A nanobody against a tetratricopeptide repeat protein

The nanobody covered a largely helical surface of the tetratricopeptide repeat group 5 domain-containing protein from Alcaligenaceae, where leucines, methionines and a phenylalanine lay among several arginines.

Target: MACDVLRVLAYAQLQNNQPGNALTLLTALGYLDGLDVRSRAMKALAQLRGGAPADALATLQEGTDKGEDMPLFNLIRAQAYMKQGQTTLARAAMQRFVSTRDRAPNLSPKR

Starting nanobody: QVQLQESGGGLVQAGGSLRLSCAASGTISYIDGMGWYRQAPGKEREFVATILEDGSTFYADSVKGRFTISRDNAKNTVYLQMNSLKPEDTAVYYCAVIQILLEGIYYWGQGTQVTVSS

Predicted starting complex, target first:
């Protein structure tokens, strides 16, 4: 319950453009319950939006070292690498992201 | 949910230019990026270009240097300027949005046809 509240509050802080508050909540979550793969992506996103791309990359690397993987890691990496001027790495990360997202064939809204 | 409407397609001679537009509407709280994909008859959909919320842009190798993606932040509208068009650019072009925060849903429009004659 408390950890679910932290996740919901962190999400709301990111949606309200408060990445510093979100990072504080997600850091607390990490100490209390650990980060699942989605909460790790949120923490990295908070770090990225807060101007800390190196911290975002490190947060994602911790997940990768544990075998975590999801497409959003590569989207965040692409943005972080671009902020560092590492264009080649950013392109590679983006290519990985789009290859996992462009498999959806539904091209029209169904009503 | 997000609704996407592409426009600006048409018939153009090789070497010509077109500008595609995509307007996003609906119940949107945050968009992390918008992009373009295309699908030629009998082929799989392929990535064309993406622009992220921070303005970073990414292109498929096949269009780099010829296509430019841009965004009007005030209107949730993305544009694709297509120059030096080739017959192999002929496809239906689809707009897509990216939302990082855990919904996992990739929204697609109905597409706009681009036909490049030789």

Numbering is sequential along each chain, rather than by an antibody scheme. All structures and binding outcomes here were computed, and none was measured. Each mutant was built on and compared with the baseline, the best design up to that point.

1. D54->A and S56->N changed two CDR2 residues, which had made a salt bridge to target K83 and packed against target M82, respectively. The pair was predicted to diminish binding. No reliable binding pose emerged, so the lost salt bridge was only one possible cause.

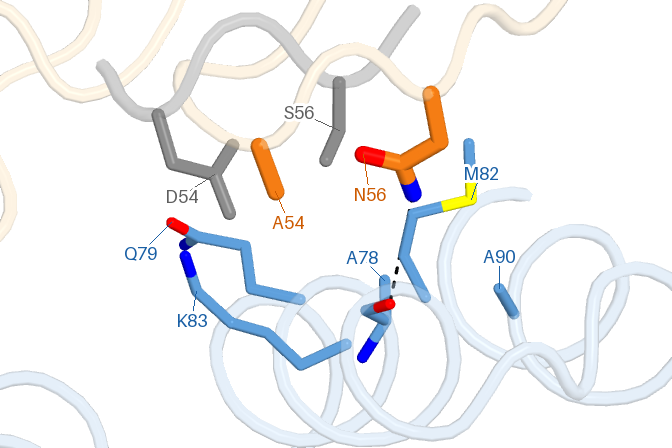
D54->A and S56->N near target M82 and K83, with old side chains gray, new ones orange and target residues blue. These views use one predicted model apiece and draw its polar contacts as dashes; a bond that most other predictions lack is treated as absent in the text.

2. Y30->W replaced a CDR1 hydrogen-bond partner of target R49. In CDR2, L52->F and F58->I altered residues lying against target L75, Q79 and M94, and target A78, M82, A90, R91 and M94, respectively. Predicted binding was about unchanged, and the baseline stayed. The hydrogen bond and several CDR2 contacts disappeared, but the nanobody shifted and gained framework contacts that may have compensated.

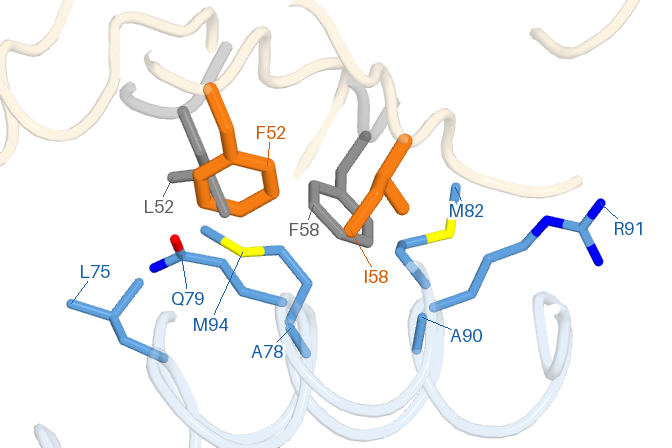
L52->F and F58->I near target Q79, M82 and M94.

3. L52->G removed the side chain touching target L75, Q79 and M94. With it came G104->D and Y106->V in CDR3, where the glycine backbone had hydrogen-bonded to target R101 and the tyrosine had leaned on it. The model predicted diminished binding and found no dependable pose. Losing the leucine's packing was a plausible but untested explanation.

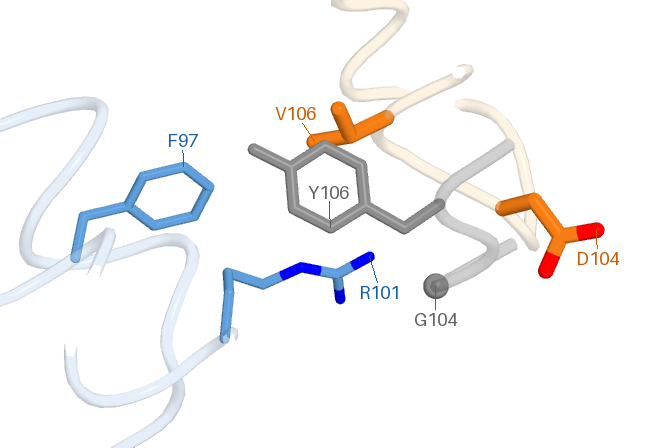
G104->D and Y106->V near target F97 and R101.

4. Y30->H changed the partner of target R49, while G33->A and I105->W replaced residues without steady target contacts. This mutant was predicted to boost binding greatly and became the baseline. H30 kept the hydrogen bond, A33 made no steady contact, and W105 settled against target P71, L72 and F97. In the shifted pose, binder I100 also reached target R38 and M42. The indole's coverage of a hydrophobic patch probably helped, though its contribution was not isolated.

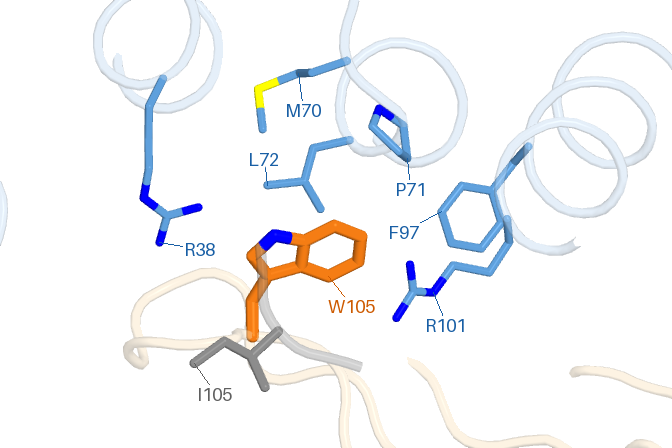
I105->W near target P71, L72 and F97, with the old binder laid onto the new pose.

5. A33->V enlarged a residue with no steady contact, and W105->F shrank the ring on target P71, L72 and F97. Together they were predicted to diminish binding sharply. V33 reached target L75, but the pose moved and F105 only grazed target R101, suggesting that a smaller ring could not hold the patch.

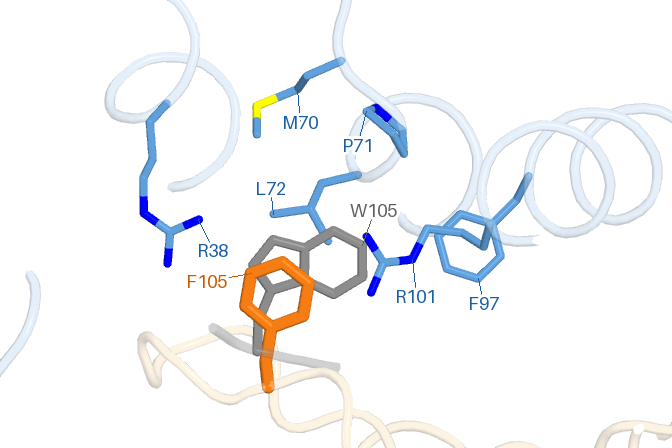
W105->F near target P71, L72, F97 and R101.

6. L101->Q replaced a leucine resting on target L14, Q15 and L45, and Y106->W replaced the tyrosine on target R101. Diminished binding was predicted. The pose shifted, W106 met target F97 and P105, and Q101 made only a backbone hydrogen bond to target R38. A polar amide probably suited the leucine-lined site poorly.

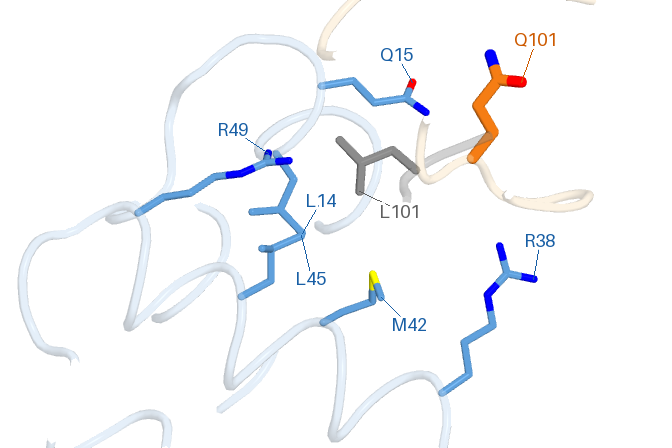
L101->Q near target L14, Q15, R38 and L45.

7. D32->E lengthened the acid paired with target R49, D54->Y replaced a residue now just brushing target M82, and Y106->G removed the ring on target R101. The combination was predicted to diminish binding substantially. E32 kept the salt bridge and Y54 reached target K83, while G106 made little contact and binder I100 lost target M42. These changes did not single out a cause.

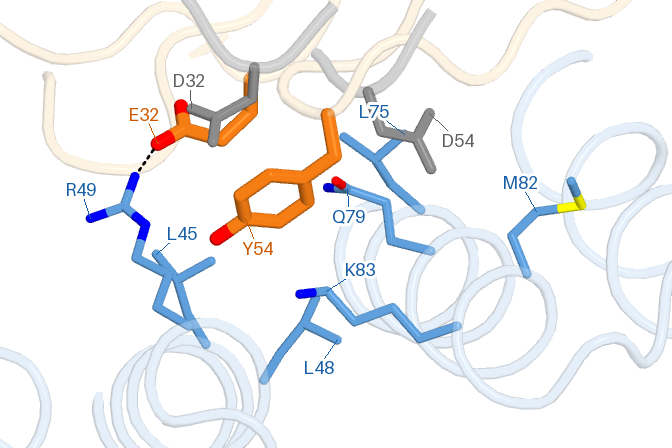
D32->E and D54->Y near target R49, M82 and K83.

8. D32->S removed the acid facing target R49, F58->H changed the ring on target M82, A90, R91 and M94, and Y106->S shortened the residue on target R101. Predicted binding diminished steeply. In a shifted pose, S32 scarcely touched the target, H58 retained only target M94, and S106 had no steady partner. Binder E53 took up target R49, apparently without making up for the lost aspartate and hydrophobic packing.

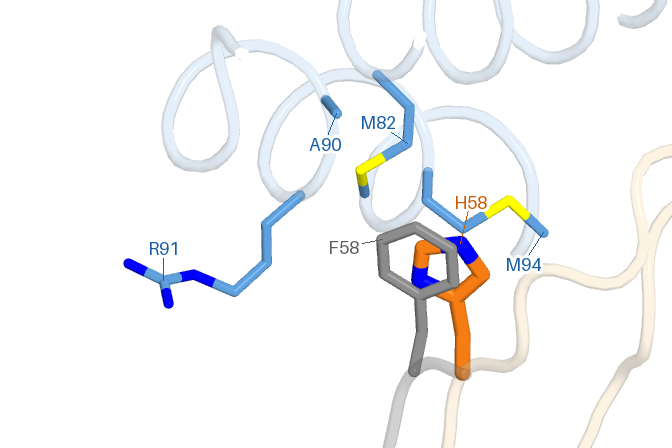
F58->H near target M82, A90, R91 and M94.

9. I98->V trimmed a residue on target L75 and F97, and Y106->S again replaced the tyrosine on target R101. The two were predicted to boost binding, and both entered the baseline. The valine kept both contacts, while S106 hydrogen-bonded to target D102. A small hydroxyl group may have suited this charged edge, which also made serine a less likely culprit in mutant 8.

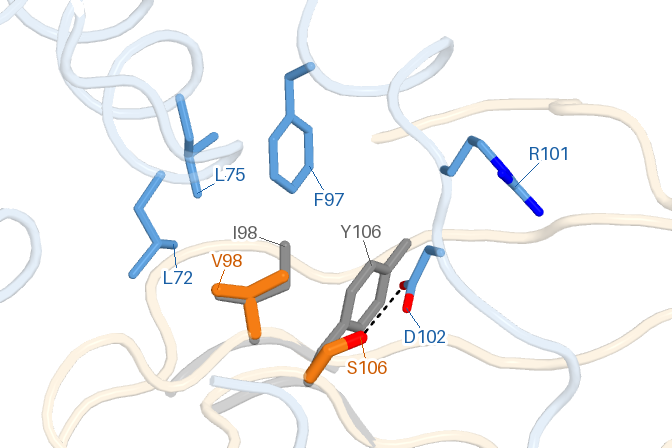
I98->V and Y106->S near target L75, F97, R101 and D102.

10. D54->H changed the residue skimming target M82, and L102->I changed one whose backbone hydrogen-bonded to target R38. They were predicted to diminish binding markedly. H54 hardly reached target K83, binder residues 100 and 102 both lost their bonds to target R38, and S106 lost its bond too. Branching close to the backbone may have disturbed CDR3.

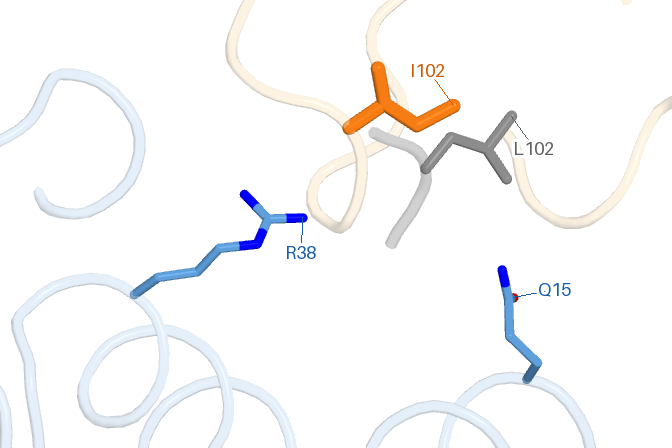
L102->I near target Q15 and R38.

11. H30->Y restored the tyrosine against target R49, T50->W enlarged a CDR2 residue on target M94, and G104->E replaced a glycine glancing off target K110. The prediction was for greatly diminished binding. Y30 still lay on target R49, E104 had no steady contact, and W50 spread across target M94, F97, V98 and R101. More contact did not bring improvement, perhaps because the tryptophan crowded the interface.

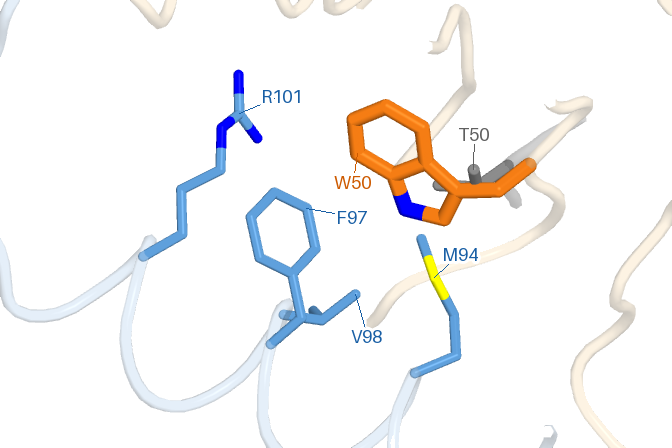
T50->W near target M94, F97, V98 and R101.

12. S56->T added a methyl beside target M82. I100->T replaced an isoleucine nestled among target M42, L45, L72 and L75, with its backbone bonded to target R38. This mutant was predicted to diminish binding severely. T56 kept its contact, but T100 left the cluster to hydrogen-bond with target R49, and binder L101 lost its packing as the pose moved. The hydroxyl was probably a poor match for so nonpolar a site.

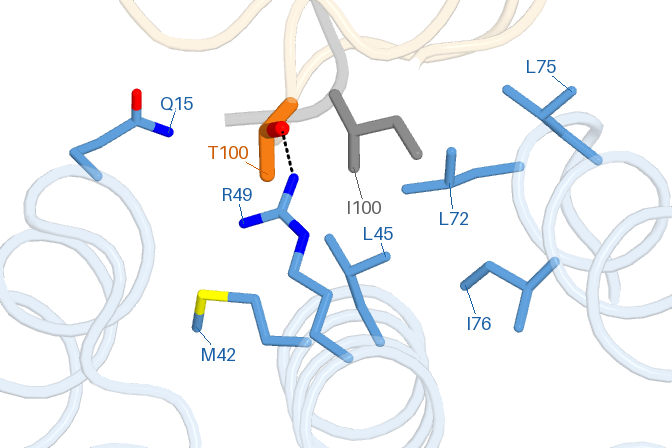
I100->T near target M42, L45, R49, L72 and L75.

13. D54->E extended the acid near target M82, and V98->P replaced the valine on target L75 and F97. Binding was predicted to diminish by a wide margin. E54 remained peripheral, P98 lost target F97, and binder I100 lost target R38 and L75 in a shifted pose. Proline's constrained backbone may have reshaped CDR3.

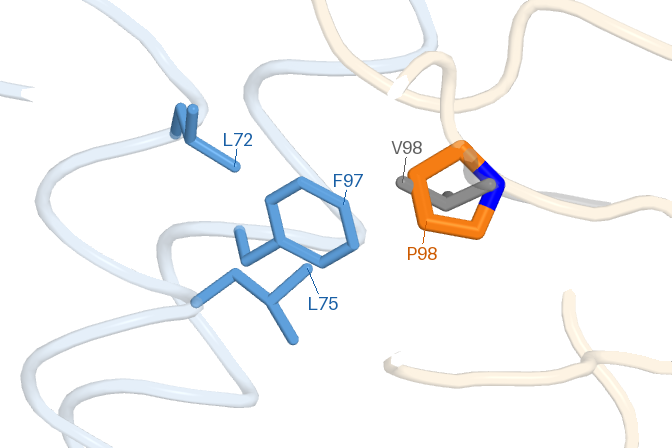
V98->P near target L72, L75 and F97.

14. I100->V shortened the residue among target M42, L45, L72 and L75, and G104->D replaced the glycine near target K110. Predicted binding hardly changed, so neither was adopted. V100 lost only target L75, and D104 had no steady contact. Valine is about the size of threonine, so polarity seemed the likelier problem in mutant 12.

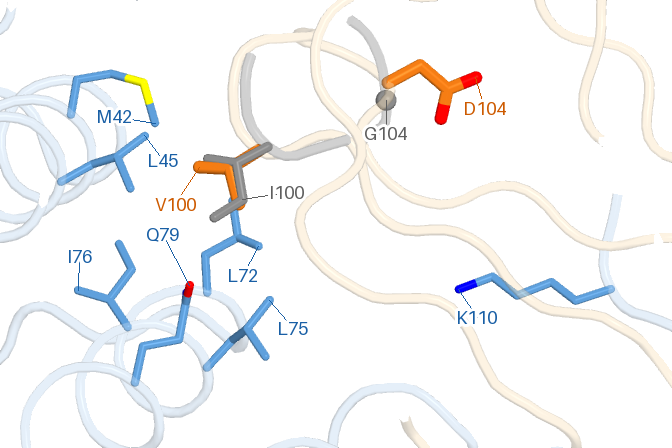
I100->V and G104->D near target M42, L45, L72, L75 and K110.

15. D54->F and G104->H put rings at positions that had lightly touched target M82 and K110, respectively, while V98->L enlarged the residue on target L75 and F97. The trio was predicted to diminish binding considerably. L98 kept its partners, F54 reached target L48, R49, Q79 and K83, and H104 met target P71, F97, T100 and D102. However, the pose shifted, two backbone bonds to target R38 broke, and W105 lost target P71. The added bulk may have displaced better interactions.

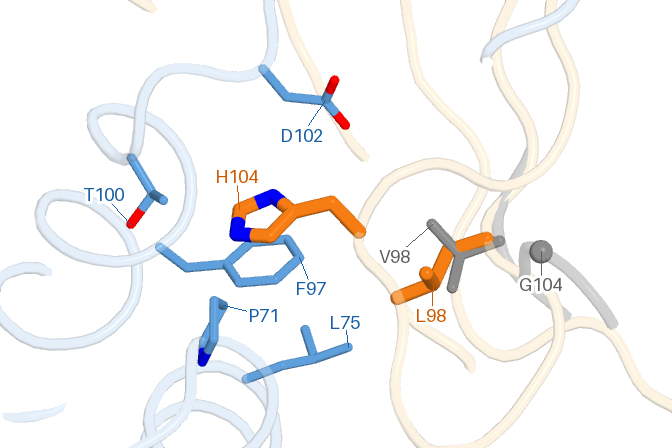
V98->L and G104->H near target P71, L75 and F97, with the old binder laid onto the new pose.

16. L101->T and W105->V shrank the residues on target L14, Q15 and L45 and on target P71, L72 and F97, while G104->E replaced the glycine near target K110. The model predicted heavily diminished binding. As the pose moved, T101 met target Y11 and R38, and E104 and V105 merely brushed target R38. Vacating both hydrophobic patches was the likely cause.

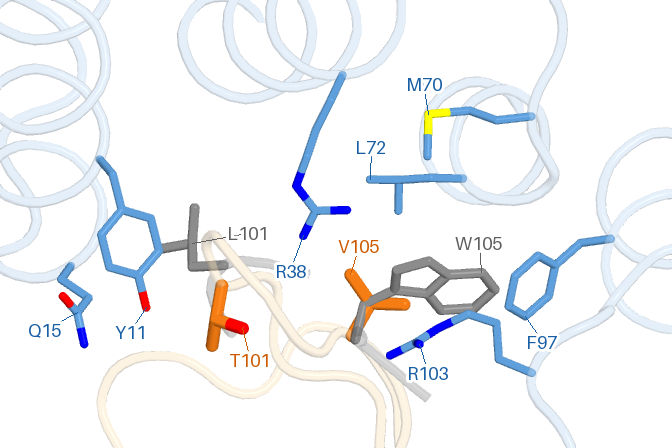
L101->T and W105->V near target Q15, R38, L72 and F97.

17. L102->D changed a residue bonded through its backbone to target R38, and G104->N replaced the glycine beside target K110. These substitutions were predicted to boost binding and were carried forward. Binder D102 kept the backbone bond and N104 had no steady contact, while binder L52 gained target Q79 and W108 gained target L107. An acid near the arginine may have been favorable, but no salt bridge appeared and the contacts left the gain largely unexplained.

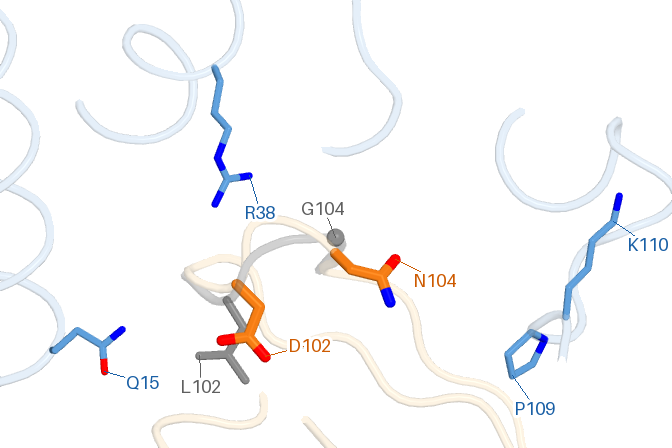
L102->D and G104->N near target R38 and K110.

18. D54->R reversed the charge near target M82, and D102->Y replaced the acid whose backbone held target R38. The pair was predicted to diminish binding. Y102 preserved the backbone bond, but R54 sat close to target K83. Repulsion there, or removal of the acid near target R38, could have accounted for the loss.

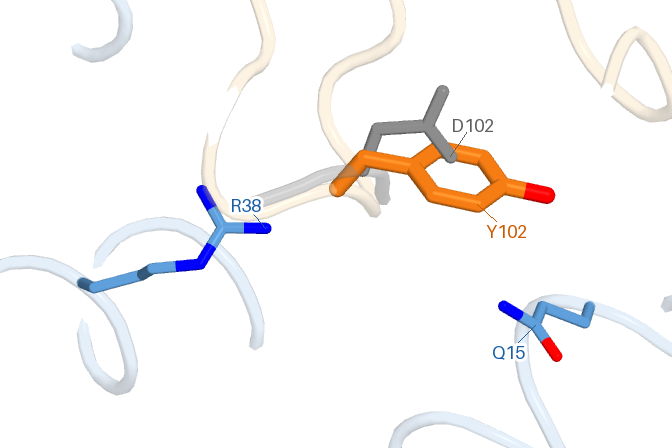
D102->Y near target Q15 and R38.

Mutant 17 was the best design overall, with a confidently modelled interface and a large predicted boost in binding over the start. It carried Y30->H, G33->A, I98->V, L102->D, G104->N, I105->W and Y106->S.

Final nanobody: QVQLQESGGGLVQAGGSLRLSCAASGTISHIDAMGWYRQAPGKEREFVATILEDGSTFYADSVKGRFTISRDNAKNTVYLQMNSLKPEDTAVYYCAVVQILDENWSYWGQGTQVTVSS

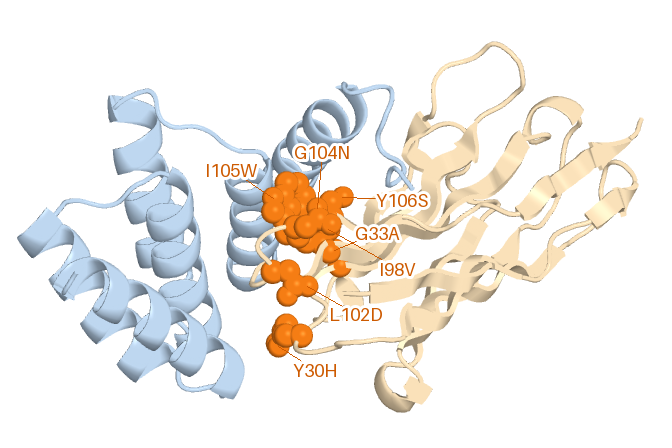
The final complex, with the target pale blue, the binder pale orange and side chains that differ from the start as orange spheres.

The predictions favored a hydrophobic CDR3: tryptophan at 105 on target P71, L72 and F97, isoleucine or valine at 100 among target M42, L45 and L72, leucine at 101 on target L14 and L45, and valine at 98 on target L75 and F97. Binder L52 and F58 extended the packing across target M82 and M94, although a shifted pose tolerated other hydrophobic residues there. Around this core, the favored design held target R49 with H30 and D32, held target R38 through the CDR3 backbone, and had small polar residues at binder positions 102, 104 and 106.

The predictions argued against polar residues at binder positions 100 and 101, smaller ones at 105, proline at 98, and added bulk at 50 or 54, where every mutant replacing the aspartate fared worse. Because substitutions always came in groups, these preferences remained inferences.